# Designing a helical minibinder against DarP

How do you grip a helical surface crowded with charge? This site on the dual-action ribosomal maturation protein DarP from Psychromonas mixes lysines, arginines and glutamates with a few aromatic and aliphatic side chains. Burying polar groups costs hydration, which a binder has to repay through complementary shape and chemistry.

Target sequence: MNKKVVEVVEDEISKSQIKRDAEALKLVGRELVALNKKQLAQIPASESLFHAISVAHKISGKHEALRRQIQYIGKVLRTEDIDVIQTALDKLNNKHQQLTHATQNLELLRDQLIELGDNKVEQLLVEYPQLDRQKLRQLVRQANKEKKLEKPAKAAKDLFTYLKPICL

Starting binder, 77 residues: DDEEEEEEFEAANRFFHFIFKMMRQGKISKEQAKEKFKKFKKNFEGNPFAYELFKVIFELIMAEFAEEEEEEEEEEE

All structures and outcomes here are computed, with no experimental measurement behind them. Each mutant is made from the current lead and compared with it. Initially that is the starting design, which has no reliable placement on DarP.

## E10R

E10R ranks worse than the start. It reverses a charge on binder helix 1, but neither design docks convincingly, so contacts cannot explain the drop.

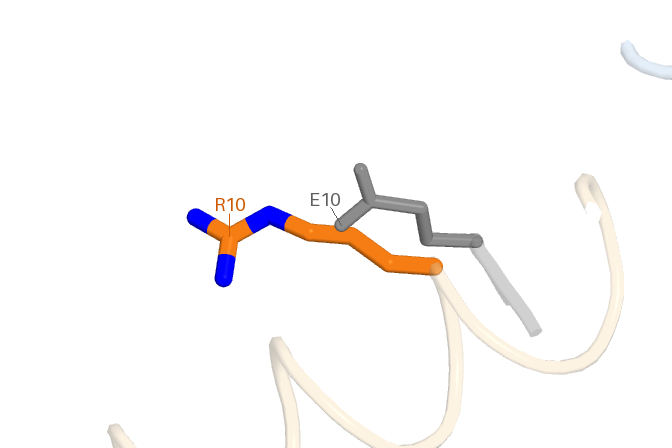
E10R, with the old binder overlaid on the new pose: old side chain gray, new orange, and no target residue (blue in other close-ups) near enough to draw. Only one of the repeated predictions is pictured each time, with dashes for its possible hydrogen bonds; the text goes by what most predictions agree on, which may be fewer bonds.

## F9K

F9K also ranks lower. An aromatic ring on helix 1 becomes a flexible cation, and the binder's position stays uncertain.

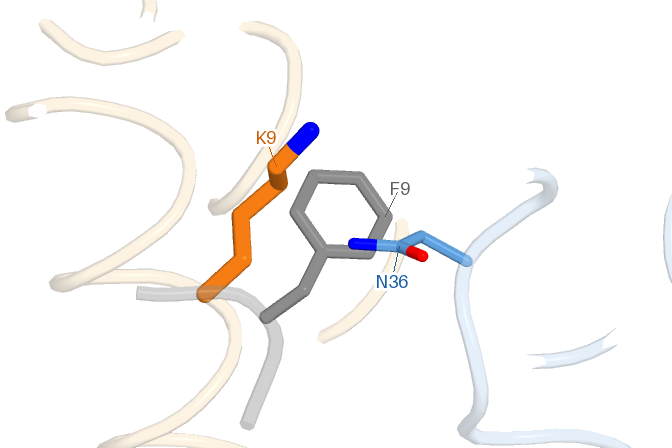
F9K near target N36, with the old binder overlaid on the new pose.

## F9H

The F9H change is expected to hurt too. Histidine keeps a ring, though a smaller, more polar one, and again there is no dependable interface to interpret.

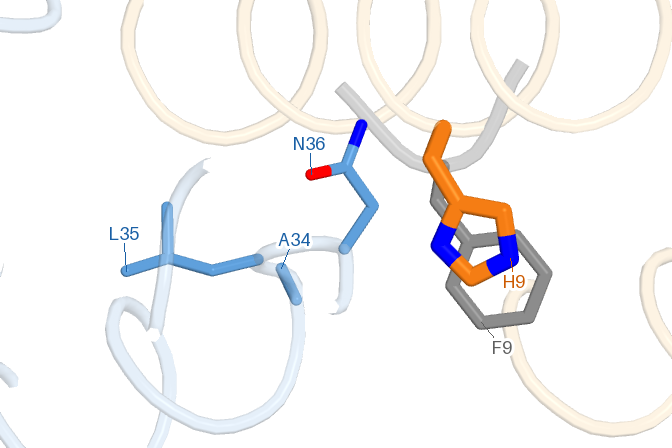
F9H near target A34, L35 and N36, with the old binder overlaid on the new pose.

## E10D

With E10D, the design ranks worse. Aspartate keeps the charge on a shorter side chain, so reach or helix propensity may matter, although the docking is too uncertain to tell.

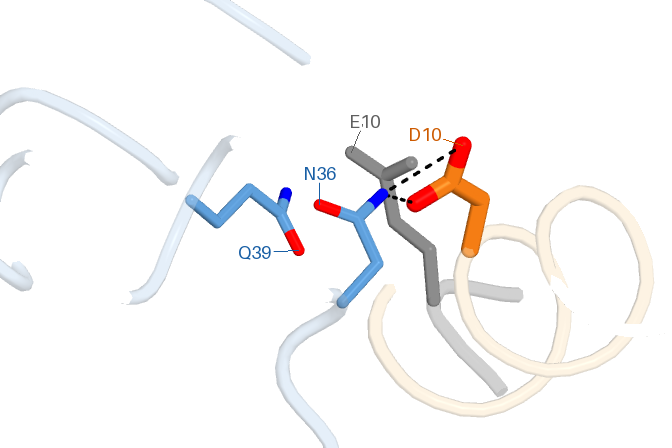
E10D near target N36 and Q39, with the old binder overlaid on the new pose.

## L60Y

L60Y ranks about level with the start. A larger, aromatic side chain on helix 3 leaves the placement unresolved, and the change is not kept.

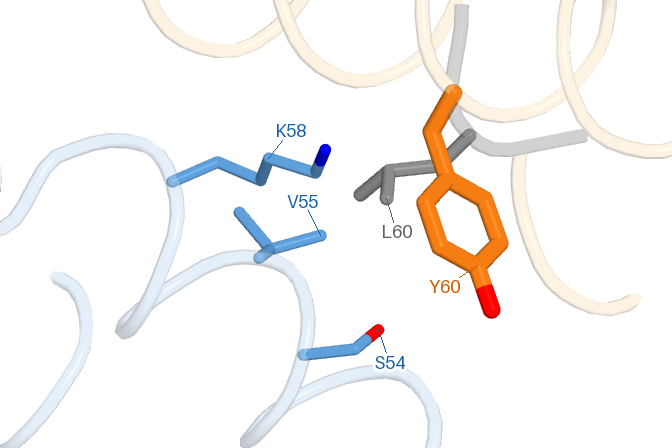
L60Y with target S54, V55 and K58.

## E52K, I57E and L60Y

Together, E52K, I57E and L60Y rank lower. This helix 3 mutant also lacks a trustworthy pose. Since L60Y alone is neutral, suspicion falls on the charge reversal, the replacement of a hydrophobe by an acid, or the combination.

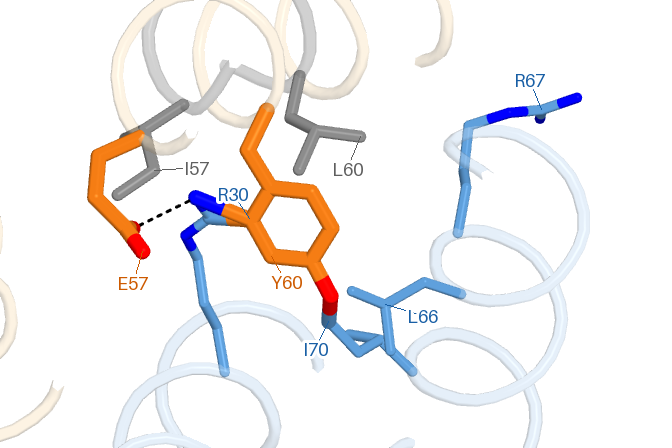
L60Y and I57E near target R30, L66, R67 and I70, with the old binder overlaid on the new pose.

## E10R and L53F

Pairing E10R with L53F ranks worse. A bulkier hydrophobe on helix 3 does not rescue the helix 1 charge reversal, and no credible contacts emerge. The starting design remains the current lead.

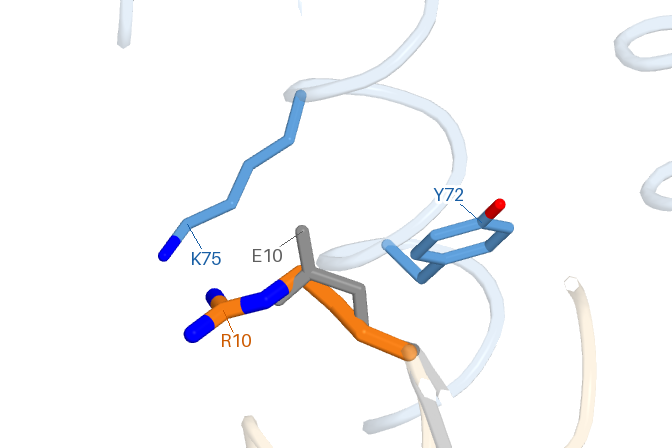
E10R with target Y72 and K75.

## F16Y

F16Y ranks better and becomes the current lead. The binder now takes a defined position, with Y16 on helix 1 resting against target H51 and V55. Tyrosine keeps the ring and adds a hydroxyl, which may suit a partly polar patch. No hydrogen bond is evident for that hydroxyl, so the contacts only partly explain the gain.

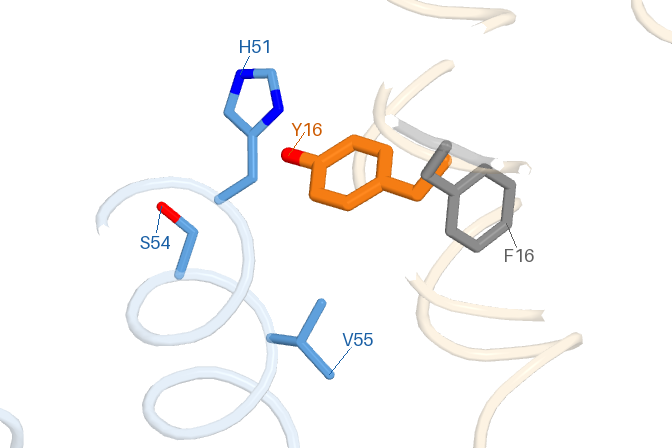
F16Y with target H51, S54 and V55.

## E10P

E10P ranks far lower. In the current lead, binder E10 lies against target Y72, whereas the mutant no longer docks reliably. Proline lacks a backbone amide hydrogen and probably distorts helix 1, besides removing the glutamate that also outranks arginine and aspartate here.

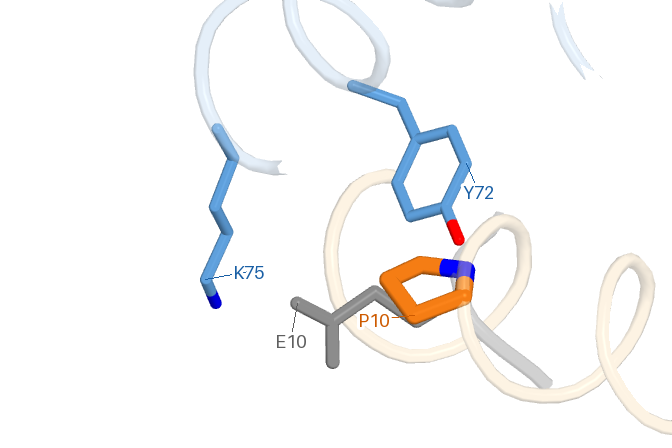
E10P overlaid on the earlier design's pose, with target Y72 and K75.

## Y16H, F20Y and R24E

The helix 1 changes Y16H, F20Y and R24E are jointly expected to hurt. Binder H16 still touches target H51 but loses V55, while binder Y20 meets H51 as the phenylalanine does. R24E replaces a salt bridge to target E47 with neighboring negative charges. Both lost packing and repulsion are plausible causes, and this mutant cannot separate them.

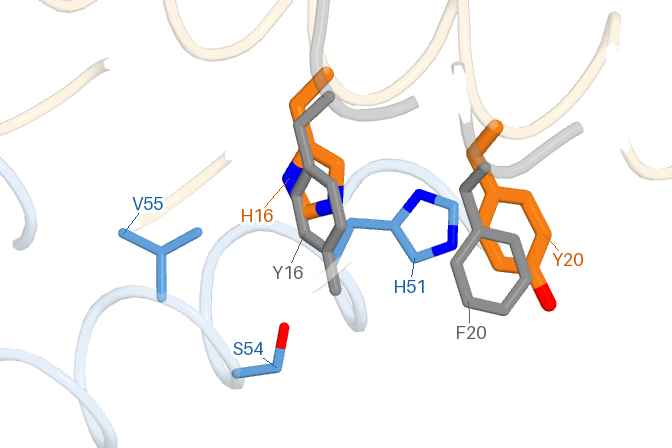
Y16H and F20Y with target H51, S54 and V55.

## Y16H, H17I and E52Y

Combining Y16H, H17I and E52Y ranks far worse, and the binder's placement becomes unreliable. In the current lead, binder Y16 covers target H51 and V55, and neighboring binder H17 touches target E47 and hydrogen bonds to H51. On helix 3, binder E52 forms a salt bridge with target K62. Disturbing both helices' contacts at once may be too much, but no single change can be blamed.

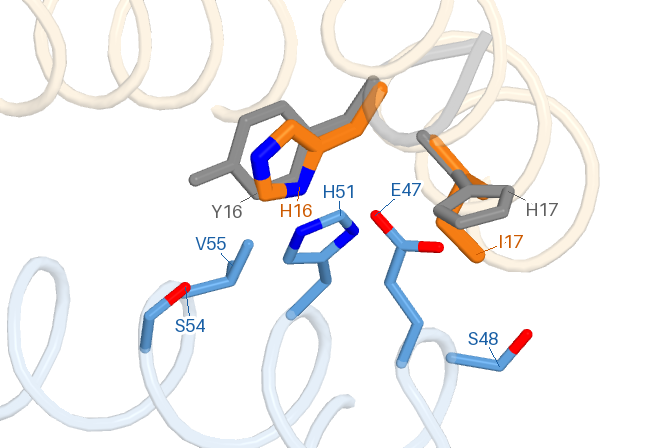
H17I and Y16H with target E47, S48, H51, S54 and V55.

## F49D

F49D leaves the ranking essentially unchanged and is not kept. Binder F49 on helix 3 leans on target E64 and R68, whereas aspartate only grazes E64. That packing appears dispensable in this background.

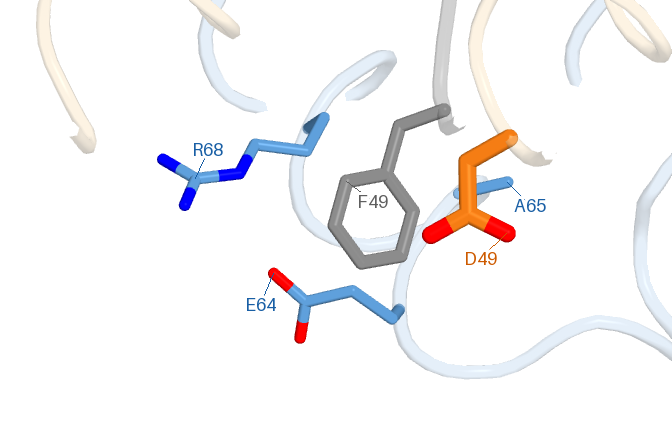
F49D with target E64, A65 and R68.

## L53V and A63E

The L53V and A63E mutant ranks higher, and both helix 3 changes enter the current lead. The smaller valine keeps contact with target V55. Binder A63 has no consistent partner, but E63 reaches target K58 to form a salt bridge.

Elsewhere, binder H17 gains a hydrogen bond to target S48, and binder V56 settles against target V55. The new charge pair, a closer fit or both could account for the improvement.

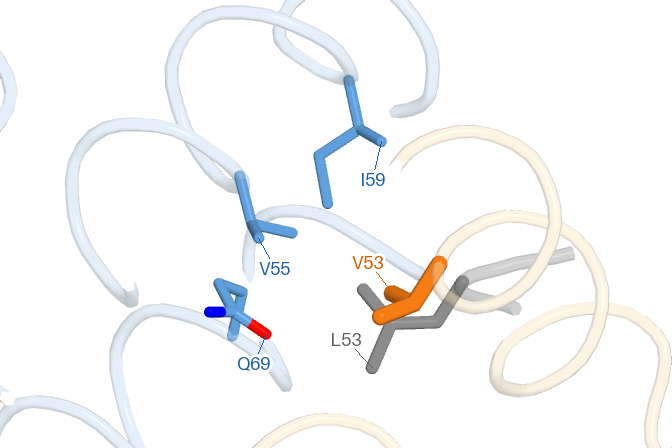
L53V with target V55, I59 and Q69.

## Y16A

Y16A is expected to hurt badly. Alanine removes the ring that spans target H51 and V55, and the well-defined pose disappears. Together with the gain from F16Y, this suggests that binder Y16 anchors the interface.

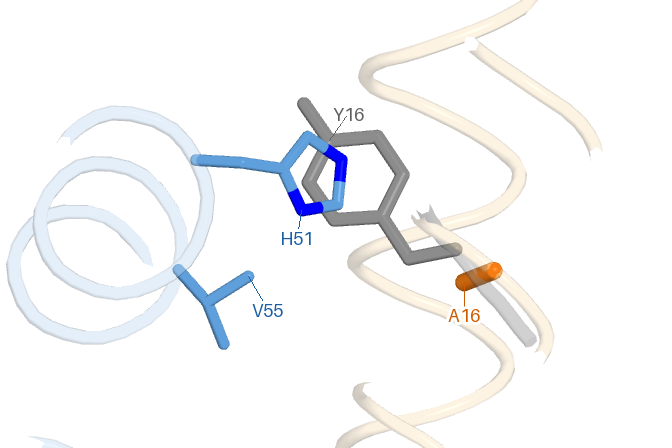
Y16A with target H51 and V55.

## F9V

F9V ranks better and is carried forward. Binder F9 contacts target A65, R68 and Q69, while valine retains only R68. Further along helix 1, binder F20 picks up target E47.

A compact hydrophobe may let the helix sit more comfortably despite touching less locally. Simply removing phenylalanine seems insufficient, since the more polar lysine and histidine rank lower, albeit in the starting background.

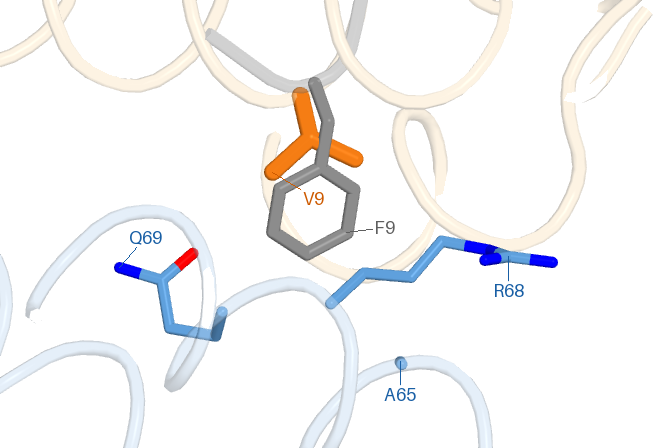
F9V with target A65, R68 and Q69.

## N13D

The N13D mutant ranks far worse. Binder N13, midway along helix 1, hydrogen bonds to target Q69 and sits against Y72; with aspartate, no convincing pose remains. The two side chains are almost the same size, so the likely costs are losing the amide's hydrogen bond donor and burying a charge.

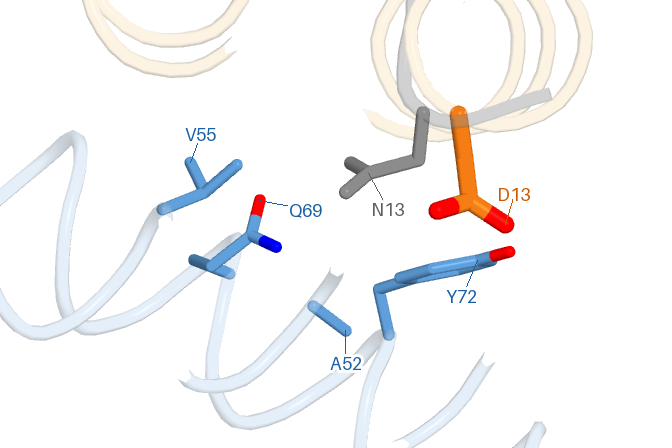
N13D overlaid on the earlier design's pose, with target A52, V55, Q69 and Y72.

## E6I, H17F and F49W

E6I, H17F and F49W together are expected to help, and all are kept. On helix 1, binder E6 only brushes target Q71, whereas isoleucine nestles against R68, Q71 and Y72. Binder F17 gives up histidine's hydrogen bonding but lays its ring against target E47, S48 and H51. On helix 3, binder W49 keeps phenylalanine's partners, target E64, A65 and R68.

Binder E5 also gains a salt bridge to target R67 and binder E52 meets target A65, while binder F20 loses target E47. Long polar side chains have carbon stems that hydrophobes can cover, which may explain the gain, but no change is tested alone.

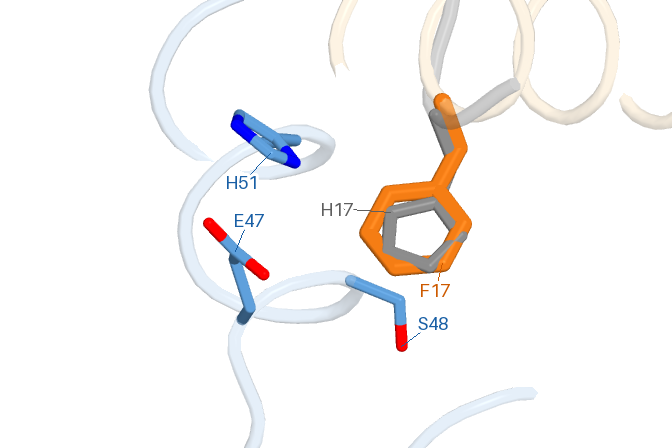
H17F with target E47, S48 and H51.

## The resulting design

This last mutant is the overall best, carrying E6I, F9V, F16Y, H17F, F49W, L53V and A63E. It ranks far higher than the start, and its interface is predicted with confidence.

Final sequence: DDEEEIEEVEAANRFYFFIFKMMRQGKISKEQAKEKFKKFKKNFEGNPWAYEVFKVIFELIMEEFAEEEEEEEEEEE

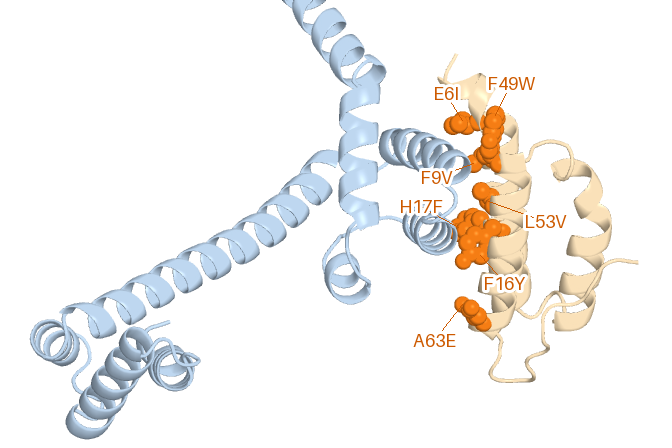
The final complex, with DarP pale blue, the binder pale orange and side chains that differ from the start as orange spheres.

## What DarP wants from a binder

On binder helix 1, the predictions favor tyrosine at 16 against target H51 and V55, a neutral amide at 13 for target Q69, and a small hydrophobe at 9 beside target R68. They also favor glutamate at 10, which in the final model touches target Y72 and pairs with K75. These preferences have the firmest support, because single changes test them.

Binder I6, F17, W49, V53 and E63 are favored only as parts of combinations, and position 49 tolerates losing its ring in an earlier lead. In the model, the aliphatic binder residues V53, V56 and L60 on helix 3 gather around target V55. Complementary charges line the edges: binder E3 with target R78, binder E5 with target R67 and R68, binder E63 with target K58, and binder R24 with target E47.

The predictions argue against removing the ring at binder position 16, putting aspartate at 13, using lysine or histidine at 9, or replacing E10 with proline, arginine or aspartate. More tentatively, they disfavor an acid at binder position 24, where it faces target E47.